Reshaping a nanobody against a DUF3127 domain-containing protein

The starting design is a nanobody (VHH) modelled against the strands and neighbouring loops of a DUF3127 domain-containing protein, or possibly one domain of it, from the PVC group. All structures and outcomes here come from computation, not experiment.

Target: MASNTYEMTGAVKTIFEPMTFPSGFTKREFLLAMEDDYPQDVKFTCVKERASQLDRVTLGDRVNVAFRVRCREWQGKYFVDLEAFRIDKVEGDGSSIEYEGGGSVEPMDDPTPF

Starting nanobody: QVQLVETGGGLVQAGGSLRLSCAASGNISSFDAIGWYRQAPGKQRELVAAIYGIDMTDYADSVQGRFTISRDNAKNAVYLQMNSLTPEDTAVYFCNALVAPPGRGGEIYTYWGQGTQVTVSS

Folding the sequences together gives this model.
Amino acid sequence: MASNTYEMTGAVKTIFEPMTFPSGFTKREFLLAMEDDYPQDVKFTCVKERASQLDRVTLGDRVNVAFRVRCREWQGKYFVDLEAFRIDKVEGDGSSIEYEGGGSVEPMDDPTPF
Amino acid sequence: QVQLVETGGGLVQAGGSLRLSCAASGNISSFDAIGWYRQAPGKQRELVAAIYGIDMTDYADSVQGRFTISRDNAKNAVYLQMNSLTPEDTAVYFCNALVAPPGRGGEIYTYWGQGTQVTVSS
């Protein structure tokens, strides 16, 4: 039974270079520009093969990120990590840039649950 | 400096079970990776099982389904439950941890325990 699982939707702002450990294990971080009345940049971490999901993502893409929350302590300071395990592209804005005749239907017919 | 100490090794009959423990002097919730390697005589050290980040685990093919790695942050320990043991599991088992400290630029620290012997008799 999963506790500590959350979702957030936003636009991908930055994808950082991967960090590779001596064992060959990698992790990769990215920033999400949060969709909110008070938008914030939120940093997420993908470990191991979960980072491959970022290969299908382009800066500016609207995605839904499922993640878990972790707190690390180092030398008396506490740092929160948001570990993403699922990154899904969200369609429904601007994805069809060239309309030539289908404009009678409102583009807001894609209800995305948040 | 983080120190890792393994316990729980010993002699066991084939088909039996053992539980290894790795106690850490530092906070194990802080590690980017923690897990177990093993080295049999005349062989190279090989990954057995690891936990990455919060909950991502990896197992060697030869132990998949028989071994379970777990972490207990309150006890500051990592465990390897080894079931259905065979003589091919005979080895020294080492605890290993990797961390890129948060808030620092790019440094990675590696820690190894001294190892605990597991011997599986036929």

Residues are numbered sequentially along each chain, not by antibody convention. The nanobody's CDR1 (around positions 29–33) meets target F21, F25, K27 and R70–E73. CDR2 (52–58) covers target V47–R50, R68–R70 and E83, while CDR3 (98–109) lies against target M19, F21, P22, R72, W74 and F79. Substitutions are always in the nanobody. Each mutant is compared with the reference, the best design so far.

1. Problem: M56 in CDR2 lies along target V47, K48, E49 and R50, and V99 in CDR3 rests on target W74. What do M56L and V99L do? Solution: The modelled interface improves, and this mutant becomes the reference. Both leucines keep the same partners, while binder S30 settles against target R72 and binder D32 gains a salt bridge to target R70. Leucine may fit one or both sites more snugly.

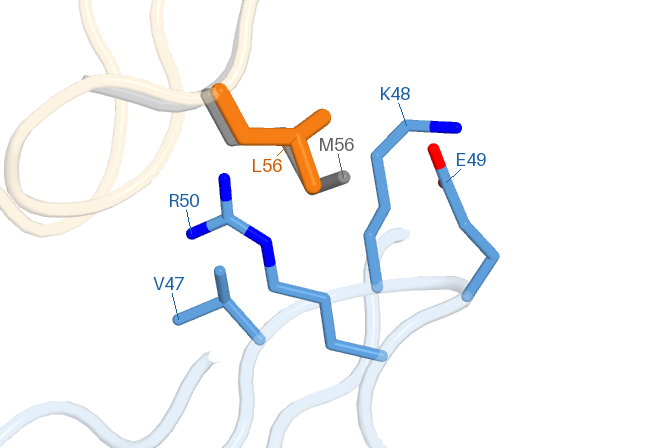
M56L beside target V47, K48, E49 and R50, with the old side chain gray, the new one orange and target residues blue. Dashes in these pictures mark polar contacts in a single prediction; only those that persist from model to model count as bonds in the text.

2. Problem: In CDR3, P101 touches target W74, and P102 nestles against target R72, W74 and F79. How does P101I with P102E fare? Solution: The modelled interface deteriorates sharply. I101 reaches W74 and F79, but E102 leaves that patch, pairing with target K43 close to the like-charged target E29. The prolines probably shape the loop to fit the aromatic rings.

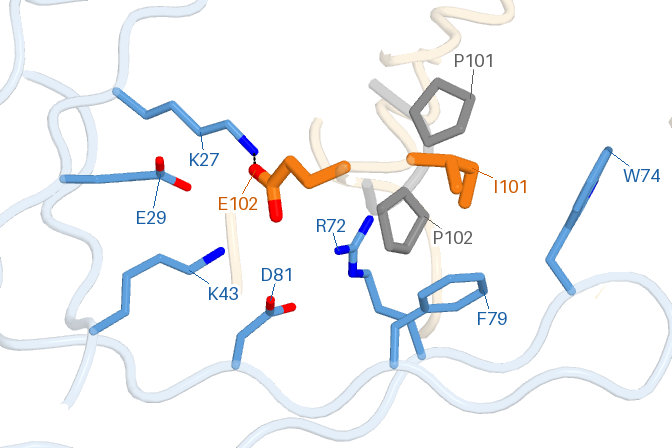
P101I and P102E with target E29, K43, R72, W74 and F79.

3. Problem: A100 contacts target M19 and F21, and its backbone hydrogen-bonds to target R72. T57 in CDR2 has no steady partner, and T110 in CDR3 grazes target P22. What follows from T57I, A100D and T110D? Solution: The modelled interface is essentially unchanged, so the reference stays. D100 adds a salt bridge to target K27, D110 rests on P22, and I57 finds no partner. The cost of shedding water from the new charges may offset the added contacts.

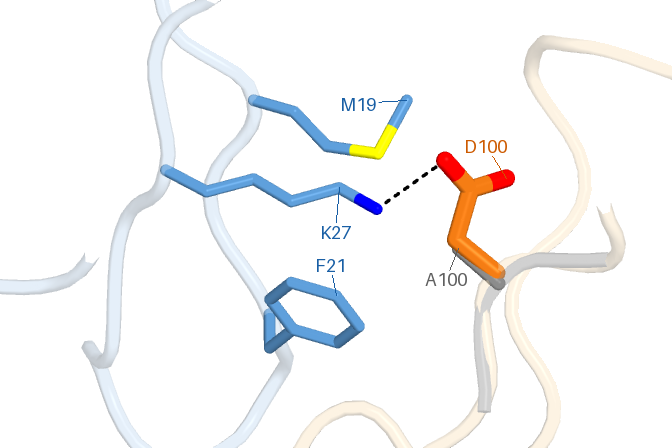
A100D with target M19, F21 and K27.

4. Problem: S29 in CDR1 makes a backbone hydrogen bond to target R70, G53 in CDR2 skims target V47, R70 and E83, and Y109 in CDR3 leans on target W74. What about S29G, G53S and Y109H? Solution: A large deterioration of the modelled interface results. G29 keeps its bond and S53 makes only glancing contact, but H109 loses W74. Binder I54 and L56 also lose target V69 and E49, respectively. Lost aromatic packing or a disturbed CDR2 could be responsible.

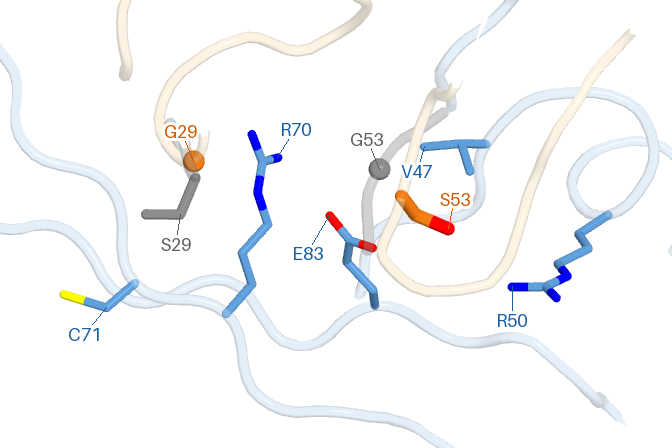
S29G and G53S with target V47, R70 and E83.

5. Problem: Y52 in CDR2 sits against target F25 and K48, L98 in CDR3 against target F21, and A100 against target M19 and F21. What do Y52F, L98G and A100L bring? Solution: The modelled interface deteriorates greatly. F52 keeps its partners, but G98 hardly reaches F21 and L100 no longer packs against it. Uncovering that ring is a plausible cause, though the missing tyrosine hydroxyl may matter too.

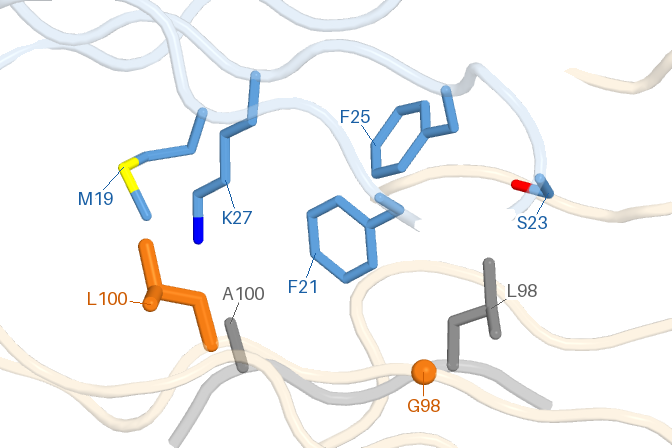
L98G and A100L with target M19, F21 and F25.

6. Problem: S30 in CDR1 touches target R72 and hydrogen-bonds to the backbone of target E73. Y52 meets target F25 and K48, while Y111 in CDR3 has no regular contact. What happens with S30K, Y52R and Y111F? Solution: The modelled interface deteriorates severely. The mutant cannot be placed reliably, so its contacts are unknown. Repulsion is a reasonable guess, since positive charges are introduced at positions near R72 and K48.

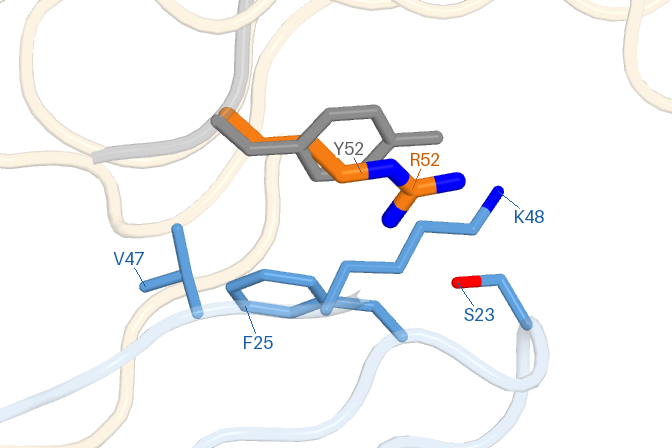
Y52R with target F25, V47 and K48.

7. Problem: A100 still lies on target M19 and F21, and G103 in CDR3 has no lasting contact. How does A100D do alongside G103P? Solution: The modelled interface deteriorates. D100 pairs with target K27 but loses M19 and F21, and P103 finds no partner. Binder P102 slips off target R72, while binder R104 reaches target F16 and E29. Since A100D kept its packing in mutant 3, the rigid proline may be redirecting the loop.

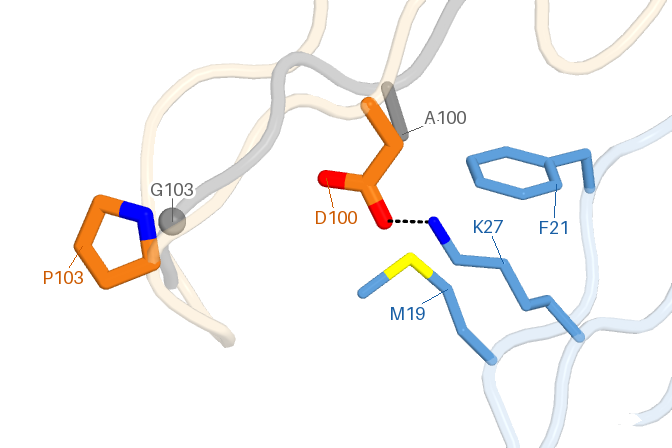
A100D and G103P with target M19, F21 and K27.

8. Problem: D32 in CDR1 touches target F21 and forms salt bridges with target K27, R70 and R72. In CDR3, L98 contacts F21, and I108 contacts F21 and target P22. What comes of D32N, L98N and I108V? Solution: The modelled interface deteriorates markedly. N32 hydrogen-bonds to R72 but cannot form salt bridges, N98 stays on F21, and V108 loses P22. Removing the negative charge from this basic cluster is a likely contributor.

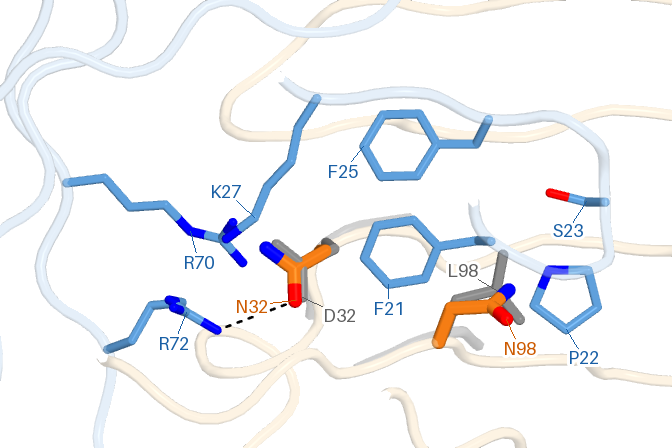
D32N and L98N with target F21, K27, R70 and R72.

9. Problem: L98 rests on target F21, A100 on target M19 and F21, and R104 in CDR3 makes no steady contact. What is the effect of L98E, A100D and R104G? Solution: The modelled interface improves, giving a new reference. E98 keeps F21 and hydrogen-bonds to the side chain and backbone of target S23. D100 pairs with target K27 while retaining its packing, and G104 has no partner. Glutamate seems to combine packing with a polar anchor, although losing the arginine could also help near this basic surface.

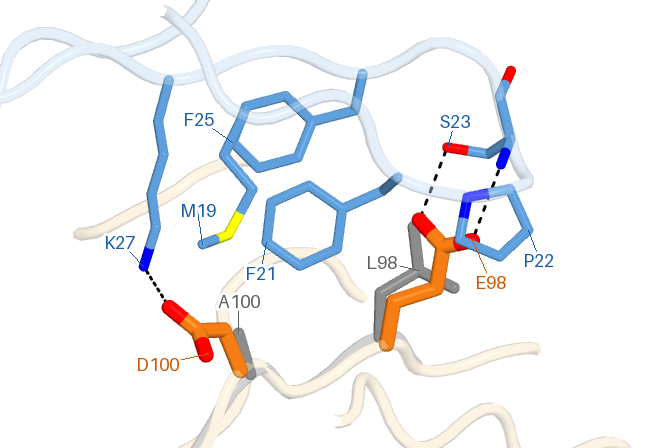
L98E and A100D with target M19, F21, S23 and K27.

10. Problem: L56 now touches target V47, K48 and R50. T57 has no steady partner, and T110 only brushes target P22. What do L56Y, T57I and T110D achieve? Solution: The modelled interface improves, and all three substitutions are carried forward. Y56 spans V47 through R50, including target E49, and binder Y52 gains V47. D110 rests on P22, while I57 stays clear of the target. The broad ring probably helps, since the other two substitutions brought no net gain within mutant 3, though that was a different background.

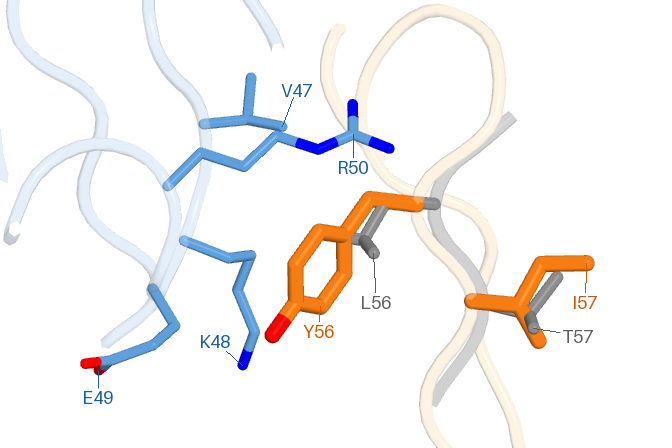
L56Y and T57I with target V47, K48, E49 and R50.

11. Problem: D32 pairs with target K27, R70 and R72, D55 in CDR2 pairs with target R50 and R68, and E98 bonds to target S23. How do D32E, D55Y and E98Y compare? Solution: The modelled interface deteriorates steeply. E32 keeps K27 and R72 but misses R70. Y55 merely grazes target E83, and Y98 lies on target F21 and P22 without bonding to S23. Polar contacts are lost at each site, and any of these losses could matter.

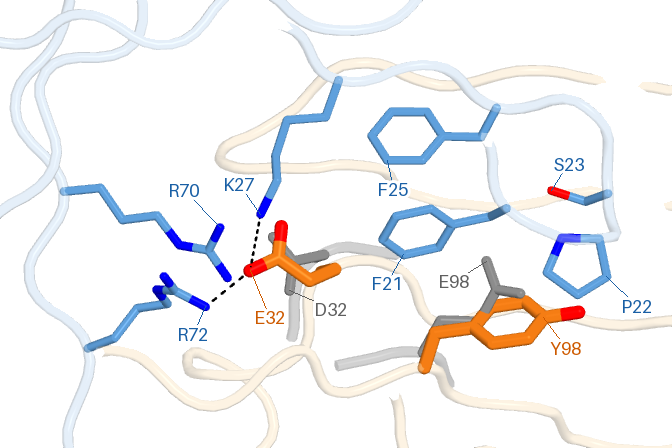
D32E and E98Y with target F21, P22, S23, K27, R70 and R72.

12. Problem: D32 sits in the target's basic cluster, A33 in CDR1 touches target F25, and Y52 meets target F25, V47 and K48. What results from D32S, A33R and Y52L? Solution: There is a large deterioration in the modelled interface. S32 offers only hydrogen bonds to target K27 and R72, R33 lies on target S23 and F25, and L52 loses V47. CDR1 turning more positive probably suits this basic region poorly.

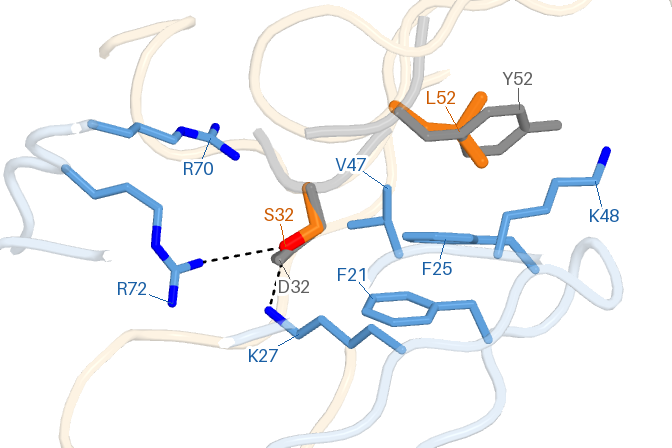
D32S and Y52L with target F25, K27, V47, K48, R70 and R72.

13. Problem: S29 bonds through its backbone to target R70, Y52 touches target F25, V47 and K48, and Y56 covers target V47 through R50. What about S29A, Y52F and Y56D? Solution: The modelled interface deteriorates. A29 keeps its bond, but F52 loses V47. D56 forms salt bridges with K48 and R50, yet gives up most of the packing and approaches the negative target E49. Binder D55 also loses R50. This mixed-charge patch appears to prefer a larger, neutral side chain.

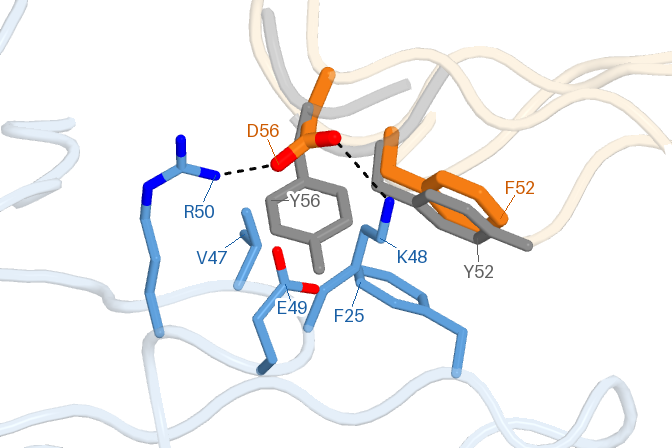
Y52F and Y56D with target F25, V47, K48, E49 and R50.

14. Problem: D32 pairs with target K27, R70 and R72, Y52 lies on target F25, V47 and K48, and L99 touches target W74. What do D32A, Y52G and L99F do? Solution: The modelled interface deteriorates substantially. A32 retains only target F21, and G52 scarcely reaches F25 and V47. F99 stays on W74, but binder Y109 loses it. Stripping away both the charge and the tyrosine ring probably explains much of this.

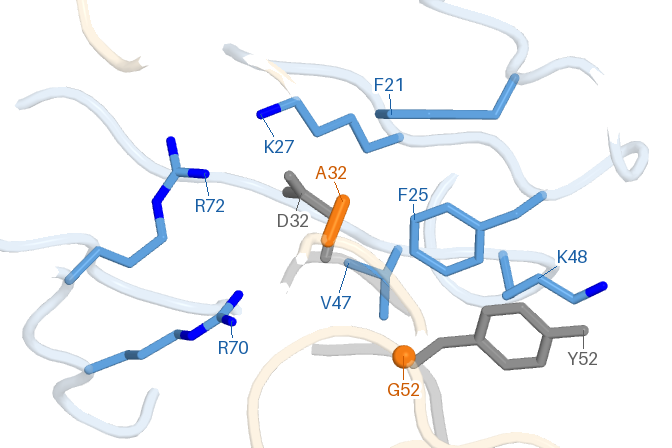
D32A and Y52G with target F25, K27, V47, K48, R70 and R72.

15. Problem: I54 in CDR2 fits against target R68, V69, R70 and E83, with a backbone hydrogen bond to E83. D100 pairs with target K27. What follows from I54L and D100A? Solution: The modelled interface holds roughly level, and the reference is kept. L54 retains R68, R70 and the backbone bond, while A100 loses K27 but still covers target M19 and F21. As mutant 3 also suggests, that salt bridge may add little.

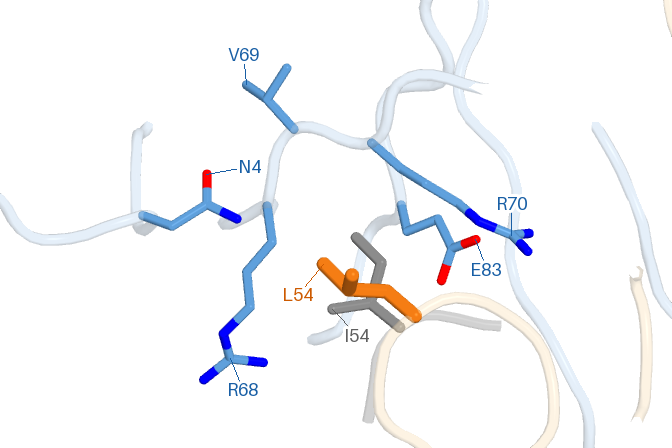
I54L with target R68, V69, R70 and E83.

16. Problem: D55 forms salt bridges with target R50 and R68, and L99 rests on target W74. How do D55F and L99I fare? Solution: The modelled interface deteriorates. F55 lies against R68 without the salt bridges, I99 keeps W74, and binder Y52 loses target V47. As with D55Y, a ring seems a poor replacement for an acid beside these arginines.

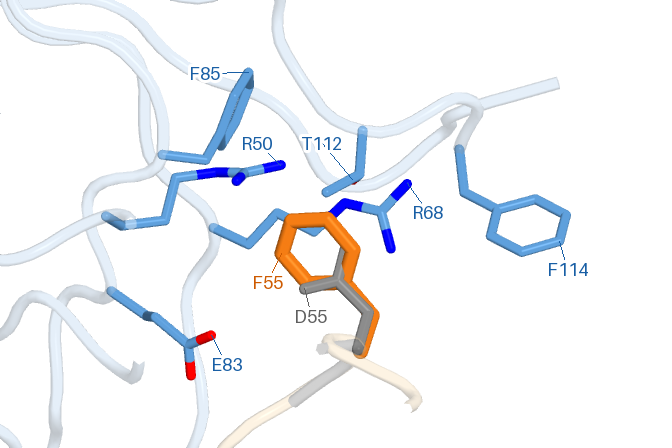
D55F with target R50, R68 and E83.

Mutant 10 is the best design overall, with a confidently modelled interface that improves greatly on the start. It carries M56Y, T57I, L98E, V99L, A100D, R104G and T110D.

Final nanobody: QVQLVETGGGLVQAGGSLRLSCAASGNISSFDAIGWYRQAPGKQRELVAAIYGIDYIDYADSVQGRFTISRDNAKNAVYLQMNSLTPEDTAVYFCNAELDPPGGGGEIYDYWGQGTQVTVSS

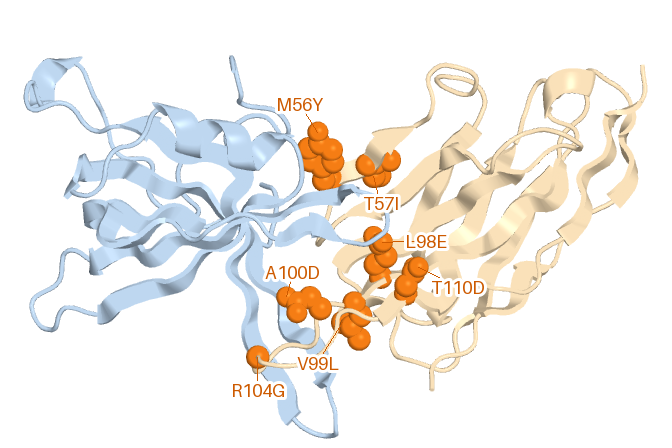
The final complex, with the target pale blue, the binder pale orange and side chains that differ from the start as orange spheres.

Because substitutions came in groups, the lessons for individual positions are inferences. The predictions favor aspartate at binder 32, facing target K27, R70 and R72, and at binder 55, facing target R50 and R68. They favor tyrosines at binder 52 and 56, covering target F25 and V47–R50, and an aliphatic side chain at binder 54 against target R68–R70.

In CDR3, they favor glutamate at 98, which covers target F21 while bonding to target S23, and either alanine or aspartate at 100. Binder L99, P101, P102 and Y109 supply the packing around target W74. The predictions argue against adding positive charge near the basic patches, trading the acids at 32 and 55 for neutral residues, shrinking the side chains that cover the target's rings, and moving prolines into or out of the CDR3 tip.